Target: a bacterial sensory transduction regulator.

Target sequence: MDKNEVLEKLEVLGFDIEEVPDFGYIFKFEGLTLLYMPDDDEDFLRFAAPNVFDVTDENRAFVLEVVNETNLTIKYSKVCAYGEQVWVFYEYRMFGGELEDIIEHSLYLLRATVALFHRKVEGSDIEVNENYDEKGEES

Starting nanobody, numbered sequentially along the chain: QVQLVESGGALVQPGGSLRLSCAASGFTQSILLTRWYRQAPGKEREWVAGMLVQFGETSYEDSVKGRFTISRDDARNTVYLQMNSLKPEDTAVYYCNVYADENYWGQGTQVTVSS

Computed backbone of the complex, before any changes:
């Protein structure tokens, strides 16, 4: 799909979009910073939630365990501990359907993945960013 | 409290070099982006260079490619802009920008390239 079509739909959904040259487009979704990352393969829709948790030498082994457990539970999304941060990526191959509906559903699934990761980390007595729990929770 | 402290702006001759610094402190969330913007007299502020901090990927506006280099010192939480082969059209106030949970801006540092 055309990146301008995706950007148009994001604007219709009410998001304020900031272009980051060469890297993508950032916006806020229910307290979460998200990145729209246009793919060279036009069949894919790609979003990320950057920096959802800090990784240190002290917590790396534990964080990797939580990343693995989260990935075993979820579909479509992937959680990555890379460098000093945890990121969540959502990639979707467009195979039909309405673009706006797929975008909206993708954003909710991405937020749900972030929330699940945070809940698993919180249950292990590691500090979690409470802003996601207050603003974006859907239950 | 978030602080961005820029330094290094000066008057230089064409062909000269300068290194700008931006010391960042007080952030409660990890920095996603660090960028340099500039604003020449009577013009709108324009993007010059940026870094996606997590991956160290850099990007440059076409007119500065090959002349300017953005870099970061993680230990000092400081971002640099090395400016080589300076031209009169590089004359501007240079602003440090950081995106973490939102945009944060420094006060700017003046660079003047005079023939």
């Amino acid at each position: 799909m055309d990146k301008n079509e995706v950007l148009e739909k994001l604007e219709v959904l009410g998001f304020d979009i900031e272009e980051v040259p060469d890297f993508g487009y950032i916006f806020k979704f229910e307290g979460l910073t998200l990145l729209y990352m246009p793919d060279d393969d036009e069949d894919f829709l790609r979003f990320a939630a950057p920096n959802v948790f800090d990784v240190t030498d002290e917590n790396r082994a534990f964080v990797l365990e939580v990343v693995n457990e989260t990935n075993l539970t979820i579909k479509y999304s992937k959680v990555c501990a890379y460098g000093e941060q945890v990121w969540v990526f959502y990639e979707y191959r467009m195979f039909g359907g309405e673009l706006e509906d797929i975008i909206e559903h993708s954003l909710y699934l991405l937020r749900a993945t972030v929330a699940l990761f945070h809940r698993k980390v919180e249950g292990s007595d590691i500090e979690v960013n409470e802003n996601y729990d207050e603003k974006g929770e859907e239950s | 409290q978030v602080q961005l402290v820029e330094s290094g702006g000066a008057l230089v001759q064409p062909g000269g070099s300068l290194r700008l610094s931006c010391a960042a402190s007080g952030f409660t969330q990890s920095i996603l982006l660090t960028r340099w913007y500039r604003q020449a007299p009577g013009k709108e502020r324009e993007w010059v260079a940026g870094m996606l901090v997590q991956f160290g990927e850099t990007s440059y506006e076409d007119s500065v490619k090959g002349r300017f280099t953005i870099s970061r010192d993680d230990a000092r939480n400081t971002v640099y802009l090395q400016m080589n082969s300076l031209k009169p059209e590089d004359t501007a106030v240079y602003y440090c920008n950081v995106y973490a949970d939102e945009n944060y801006w420094g006060q700017g540092t003046q660079v003047t390239v005079s023939s």

All structures and binding changes described here are computed predictions, not measurements.

## Design 1

Q: The binder's Ser30 hydrogen-bonds to target Asn51 and Asp54, Ile31 grazes Gln85, and Leu52 rests on Phe23. What follows from methionine, leucine and asparagine in their respective places?

A: The combination is predicted to be severely damaging, and no reliable pose emerges. Lost hydrogen bonds or lost hydrophobic contact could be responsible.

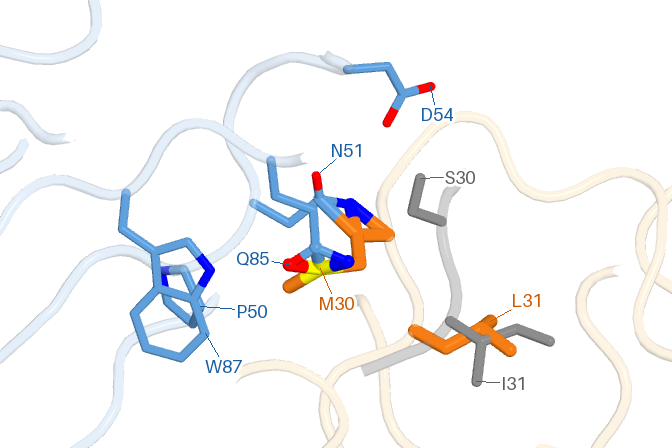
Methionine and leucine in place of Ser30 and Ile31, with old side chains gray, new ones orange and target residues, including Asn51, Asp54 and Gln85, blue. The close-ups each come from a single predicted structure, whose polar contacts are dashed; a bond that most other predictions lack is treated as absent in the text.

## Design 2

Q: The binder's Gln29, in CDR1, only brushes target Asn51. What does arginine in its place do?

A: It is predicted to improve binding, and this design becomes the incumbent. Arg29 also barely reaches Asn51, but binder Ile31 gains a backbone hydrogen bond to target Gln85, so the loop may settle better.

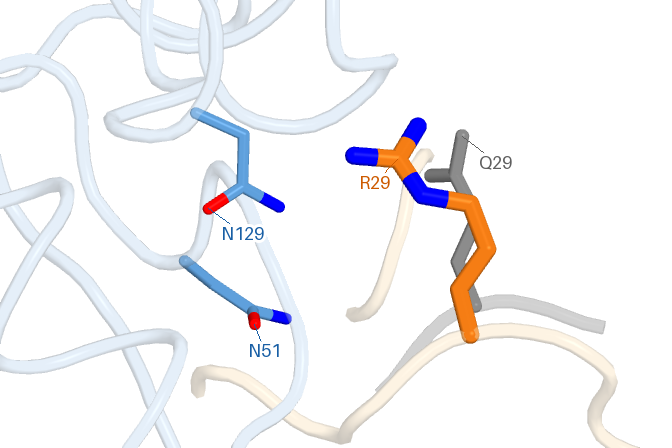
Arginine in place of Gln29, near target Asn51.

## Design 3

Q: The binder's Ser59, in CDR2, hydrogen-bonds to target Asp22 and lies against it and Phe23. How does lysine in its place fare?

A: It ranks lower. Lysine keeps the packing but loses the hydrogen bond, which apparently matters more than placing a positive charge near Asp22.

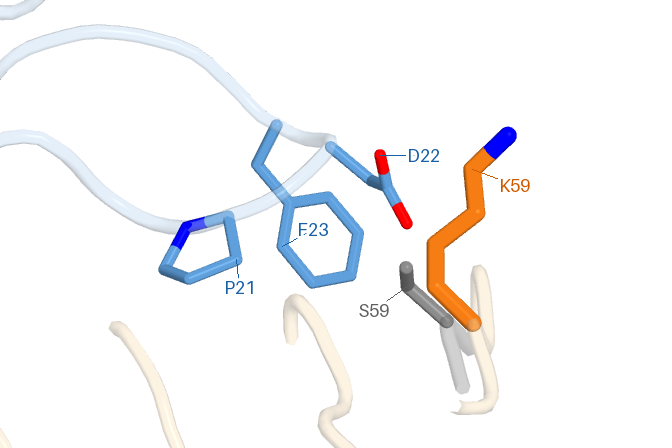
Lysine in place of Ser59, near target Asp22 and Phe23.

## Design 4

Q: The binder's Leu33 sits against target Val20. What happens with tyrosine in its place?

A: Tyrosine is predicted to impair binding sharply. The complex cannot be modelled with confidence, but the larger ring plausibly fits this hydrophobic spot poorly.

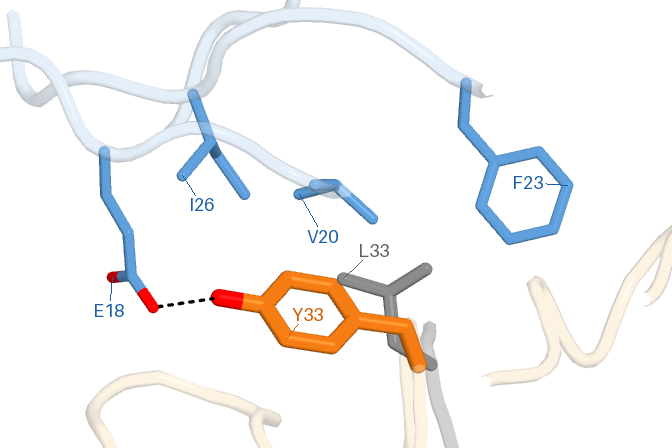
Tyrosine in place of Leu33, near target Val20 and Phe23.

## Design 5

Q: The binder's Leu33 contacts target Val20, and Asp101 makes a backbone hydrogen bond to target Lys28. What about serine in place of Leu33 and phenylalanine in place of Asp101?

A: The design ranks far lower, with no dependable pose. Small, polar serine probably gives up the Val20 packing, though phenylalanine may share the blame.

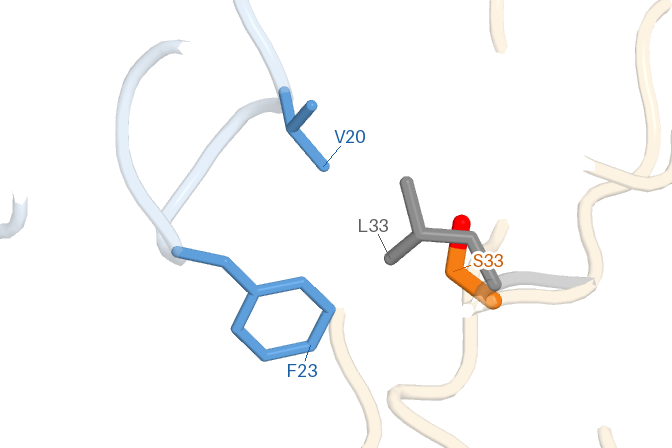
Serine in place of Leu33, laid onto the earlier design's pose near target Val20 and Phe23.

## Design 6

Q: The binder's Leu32 nestles against target Pro50 and Trp87, while Thr58 skims Phe23. How do alanine in place of Leu32 and methionine in place of Thr58 fare?

A: They are predicted to be very damaging, leaving the binder's placement uncertain. Lost hydrophobic bulk at position 32 is the likelier cause, although neither mutation is tested alone.

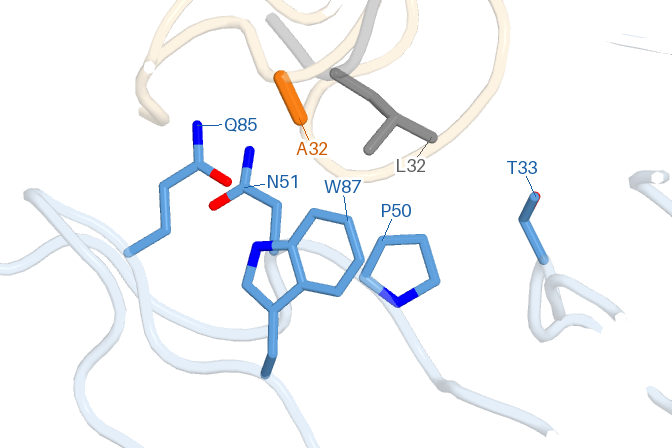
Alanine in place of Leu32, near target Pro50 and Trp87.

## Design 7

Q: The binder's Leu52 touches target Phe23 and Trp87, while Tyr99 lies on Ile26 and Thr33, hydrogen-bonding to the latter. What about aspartate in place of Leu52 and leucine in place of Tyr99?

A: The pair ranks far lower and gives no trustworthy structure. A charge beside aromatic rings may be costly, as may losing tyrosine's ring and hydroxyl.

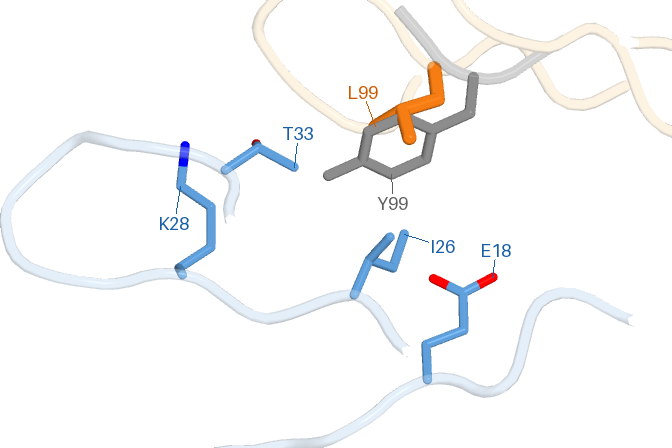
Leucine in place of Tyr99, near target Ile26 and Thr33.

## Design 8

Q: The binder's Ser30 bonds to target Asn51 and Asp54 and touches Gln85, while Leu33 meets Val20. What do aspartate in place of Ser30 and isoleucine in place of Leu33 do?

A: They are predicted to impair binding greatly, and the new contacts are unresolved. Aspartate may repel Asp54, and branched isoleucine may fit differently from leucine.

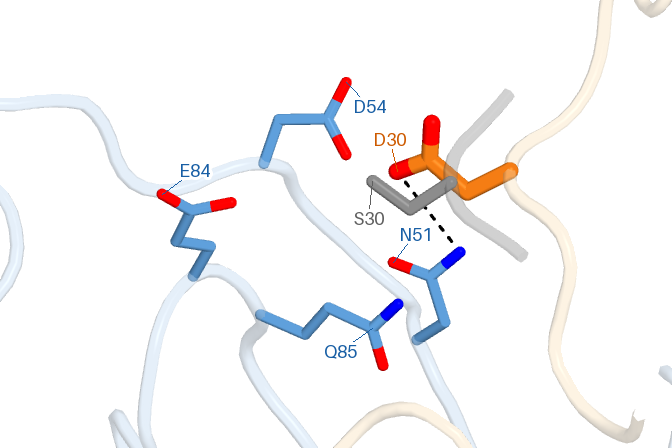
Aspartate in place of Ser30, near target Asn51 and Asp54.

## Design 9

Q: The binder's Gln54 hydrogen-bonds to the backbone of target Tyr82 and contacts Tyr82, Gln85 and Trp87. Its Asp101 has a backbone bond to target Lys28. What about alanine in place of Gln54 and glutamate in place of Asp101?

A: The pair is predicted to be strongly advantageous and joins Arg29 in the incumbent. Ala54 retains only Gln85 and Trp87, Glu101 keeps the backbone bond, and Arg29 now bonds to the backbone of target Asn51. A smaller residue at 54 may let the binder seat better, but the credit cannot be divided.

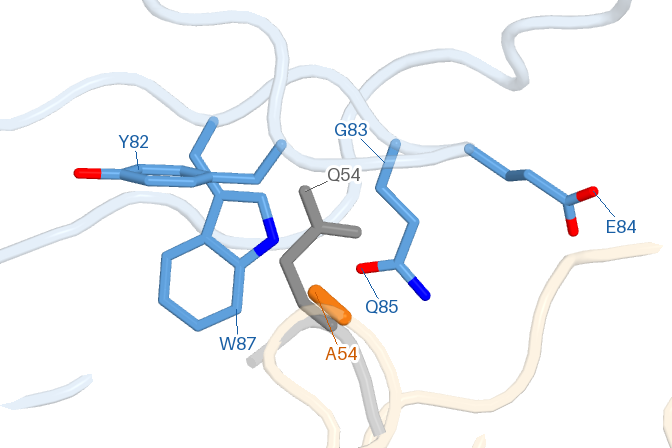
Alanine in place of Gln54, near target Tyr82, Gln85 and Trp87.

## Design 10

Q: The binder's Arg35 forms a salt bridge with target Glu18, and Glu57 leans on Phe23. How do leucine in place of Arg35 and tryptophan in place of Glu57 fare?

A: The design ranks lower. Both new residues touch target Phe23, Leu35 also reaches Val20, and packing grows elsewhere. That seemingly fails to repay the loss of the salt bridge and of binder Tyr99's hydrogen bond to target Thr33.

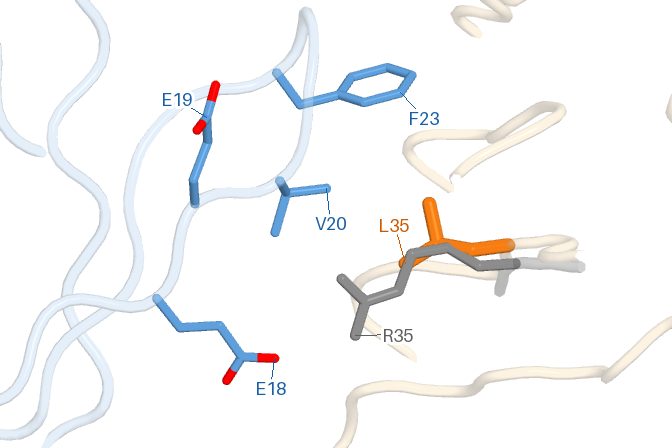
Leucine in place of Arg35, near target Glu18, Val20 and Phe23.

## Design 11

Q: The binder's Arg29 hydrogen-bonds to the backbone of target Asn51. What does histidine in its place do?

A: Histidine is predicted to be damaging. It makes no lasting target contact, probably because it lacks arginine's reach.

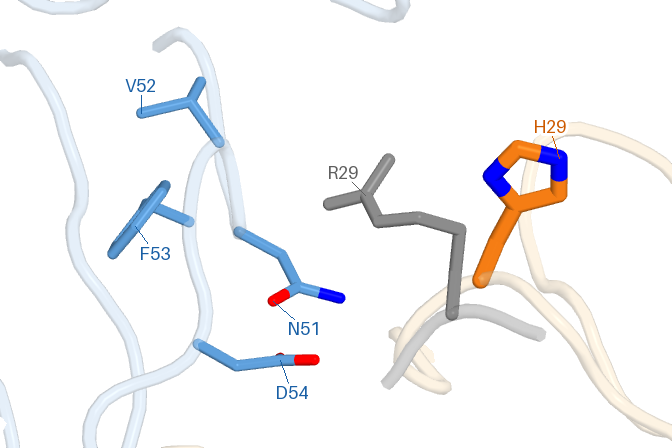
Histidine in place of Arg29, near target Asn51 and Asp54.

## Design 12

Q: The binder's Leu52 contacts target Phe23 and Trp87, and Phe55 contacts Tyr82 and Trp87. What about phenylalanine in place of Leu52 and methionine in place of Phe55?

A: They are predicted to be tolerated, ranking about level, so the incumbent stays. Phe52 adds target Val20 and Leu35, Met55 keeps only Tyr82, and binder Ala54 also reaches Tyr82. Gains and losses may cancel.

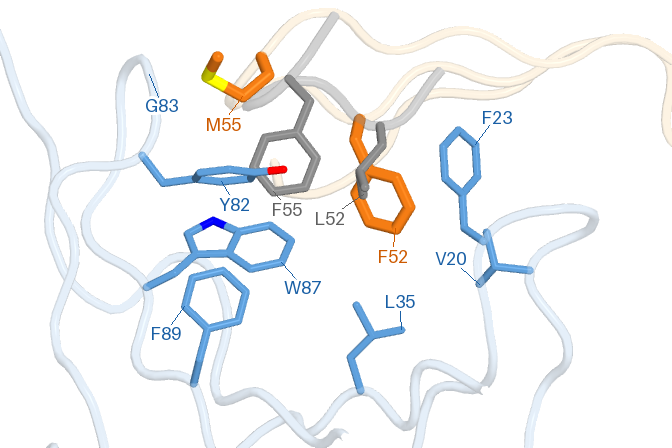
Phenylalanine and methionine in place of Leu52 and Phe55, near target Phe23, Tyr82 and Trp87.

## Design 13

Q: The binder's Ser30 bonds to target Asn51 and Asp54, Arg35 pairs with Glu18, and Tyr99 engages Ile26 and Thr33. What follows from isoleucine, lysine and arginine in their respective places?

A: The design ranks far lower, without a credible pose. Isoleucine lacks serine's hydroxyl, lysine has less reach than arginine, and Arg99 may repel target Lys28. Any of these could contribute.

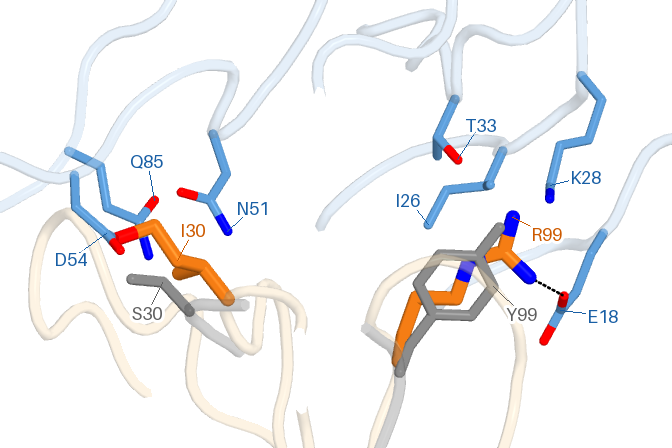
Isoleucine and arginine in place of Ser30 and Tyr99, with target Asn51, Asp54, Ile26 and Thr33.

## Design 14

Q: The binder's Ser59 hydrogen-bonds to target Asp22 and touches it and Phe23. How does threonine in its place fare?

A: Threonine is predicted to impair binding. It keeps the same contacts, so they do not explain the drop.

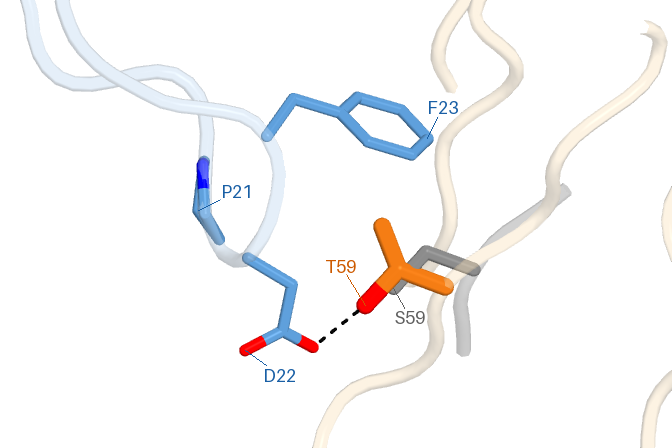
Threonine in place of Ser59, near target Asp22 and Phe23.

## Design 15

Q: The binder's Leu32 rests on target Pro50 and Trp87, while Gly56 and Ala100 make no consistent contact. What do methionine, arginine and valine in their respective places do?

A: The design ranks higher and becomes the incumbent. Met32 keeps Pro50 and trades Trp87 for Asn51, binder Leu33 gains target Phe23, and Arg56 and Val100 remain unengaged. CDR1 may pack better, but no single mutation can be credited.

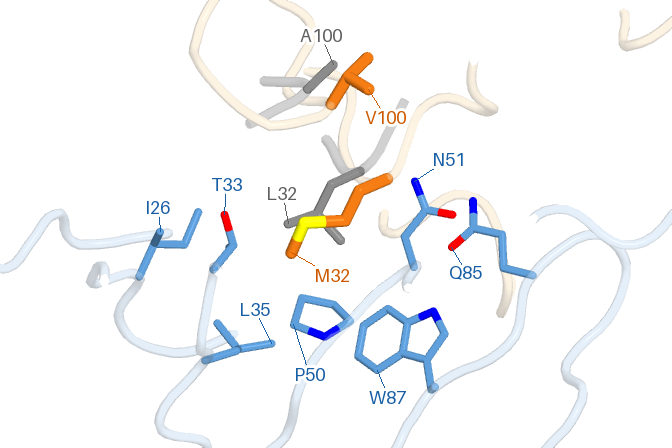
Methionine and valine in place of Leu32 and Ala100, with target Pro50, Asn51 and Trp87.

## Design 16

Q: The binder's Ala54 lies against target Gln85 and Trp87. What happens with isoleucine in its place?

A: It ranks lower, although Ile54 adds target Tyr82 and binder Ser30 gains Glu84 and Gln85. As design 9 also suggests, this position may prefer a small side chain.

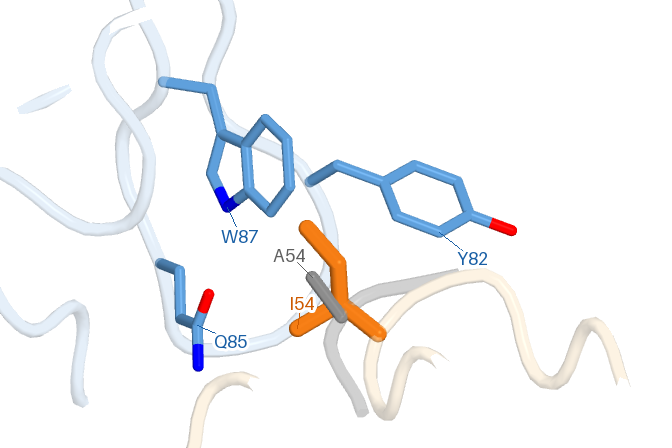
Isoleucine in place of Ala54, near target Tyr82, Gln85 and Trp87.

## What the predictions favor

Design 15 is the best overall and ranks far higher than the start. It carries Arg29, Met32, Ala54, Arg56, Val100 and Glu101.

Final sequence: QVQLVESGGALVQPGGSLRLSCAASGFTRSIMLTRWYRQAPGKEREWVAGMLVAFRETSYEDSVKGRFTISRDDARNTVYLQMNSLKPEDTAVYYCNVYVEENYWGQGTQVTVSS

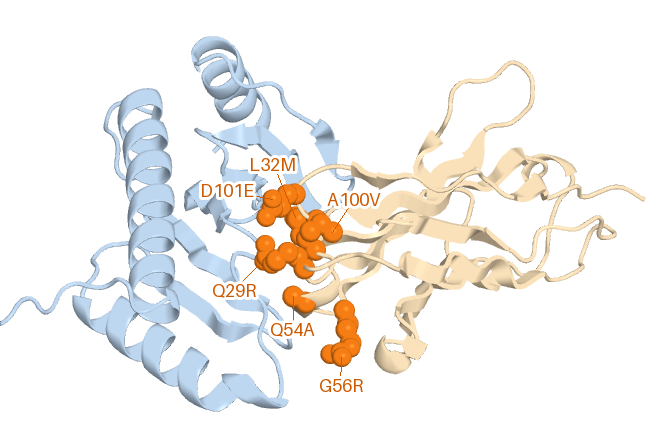
The final complex, with the target pale blue, the binder pale orange and the mutated side chains as orange spheres.

In CDR1, the predictions favor arginine at 29 and serine at 30, both hydrogen-bonded to target Asn51. In the final model Arg29 also forms a salt bridge with Asp54, another partner of Ser30. Beside them, the binder does best with a sizeable hydrophobic residue at 32 against target Pro50, and leucine at 33 against Val20 and Phe23.

In CDR2, they favor hydrophobic residues at 52 and 55 and a small one at 54, facing the target's aromatic Phe23, Tyr82 and Trp87. Polar pairings complete the interface: binder Arg35 with target Glu18, Ser59 with Asp22, Tyr99 with Thr33, and a backbone bond from position 101 to Lys28.

Single mutations argue against histidine at 29, tyrosine at 33, isoleucine at 54, and lysine or threonine at 59. Combined ones caution, less certainly, against polar residues at 52, shrinking 32, or replacing Ser30, Arg35 or Tyr99. Extra packing alone does not ensure better predicted binding.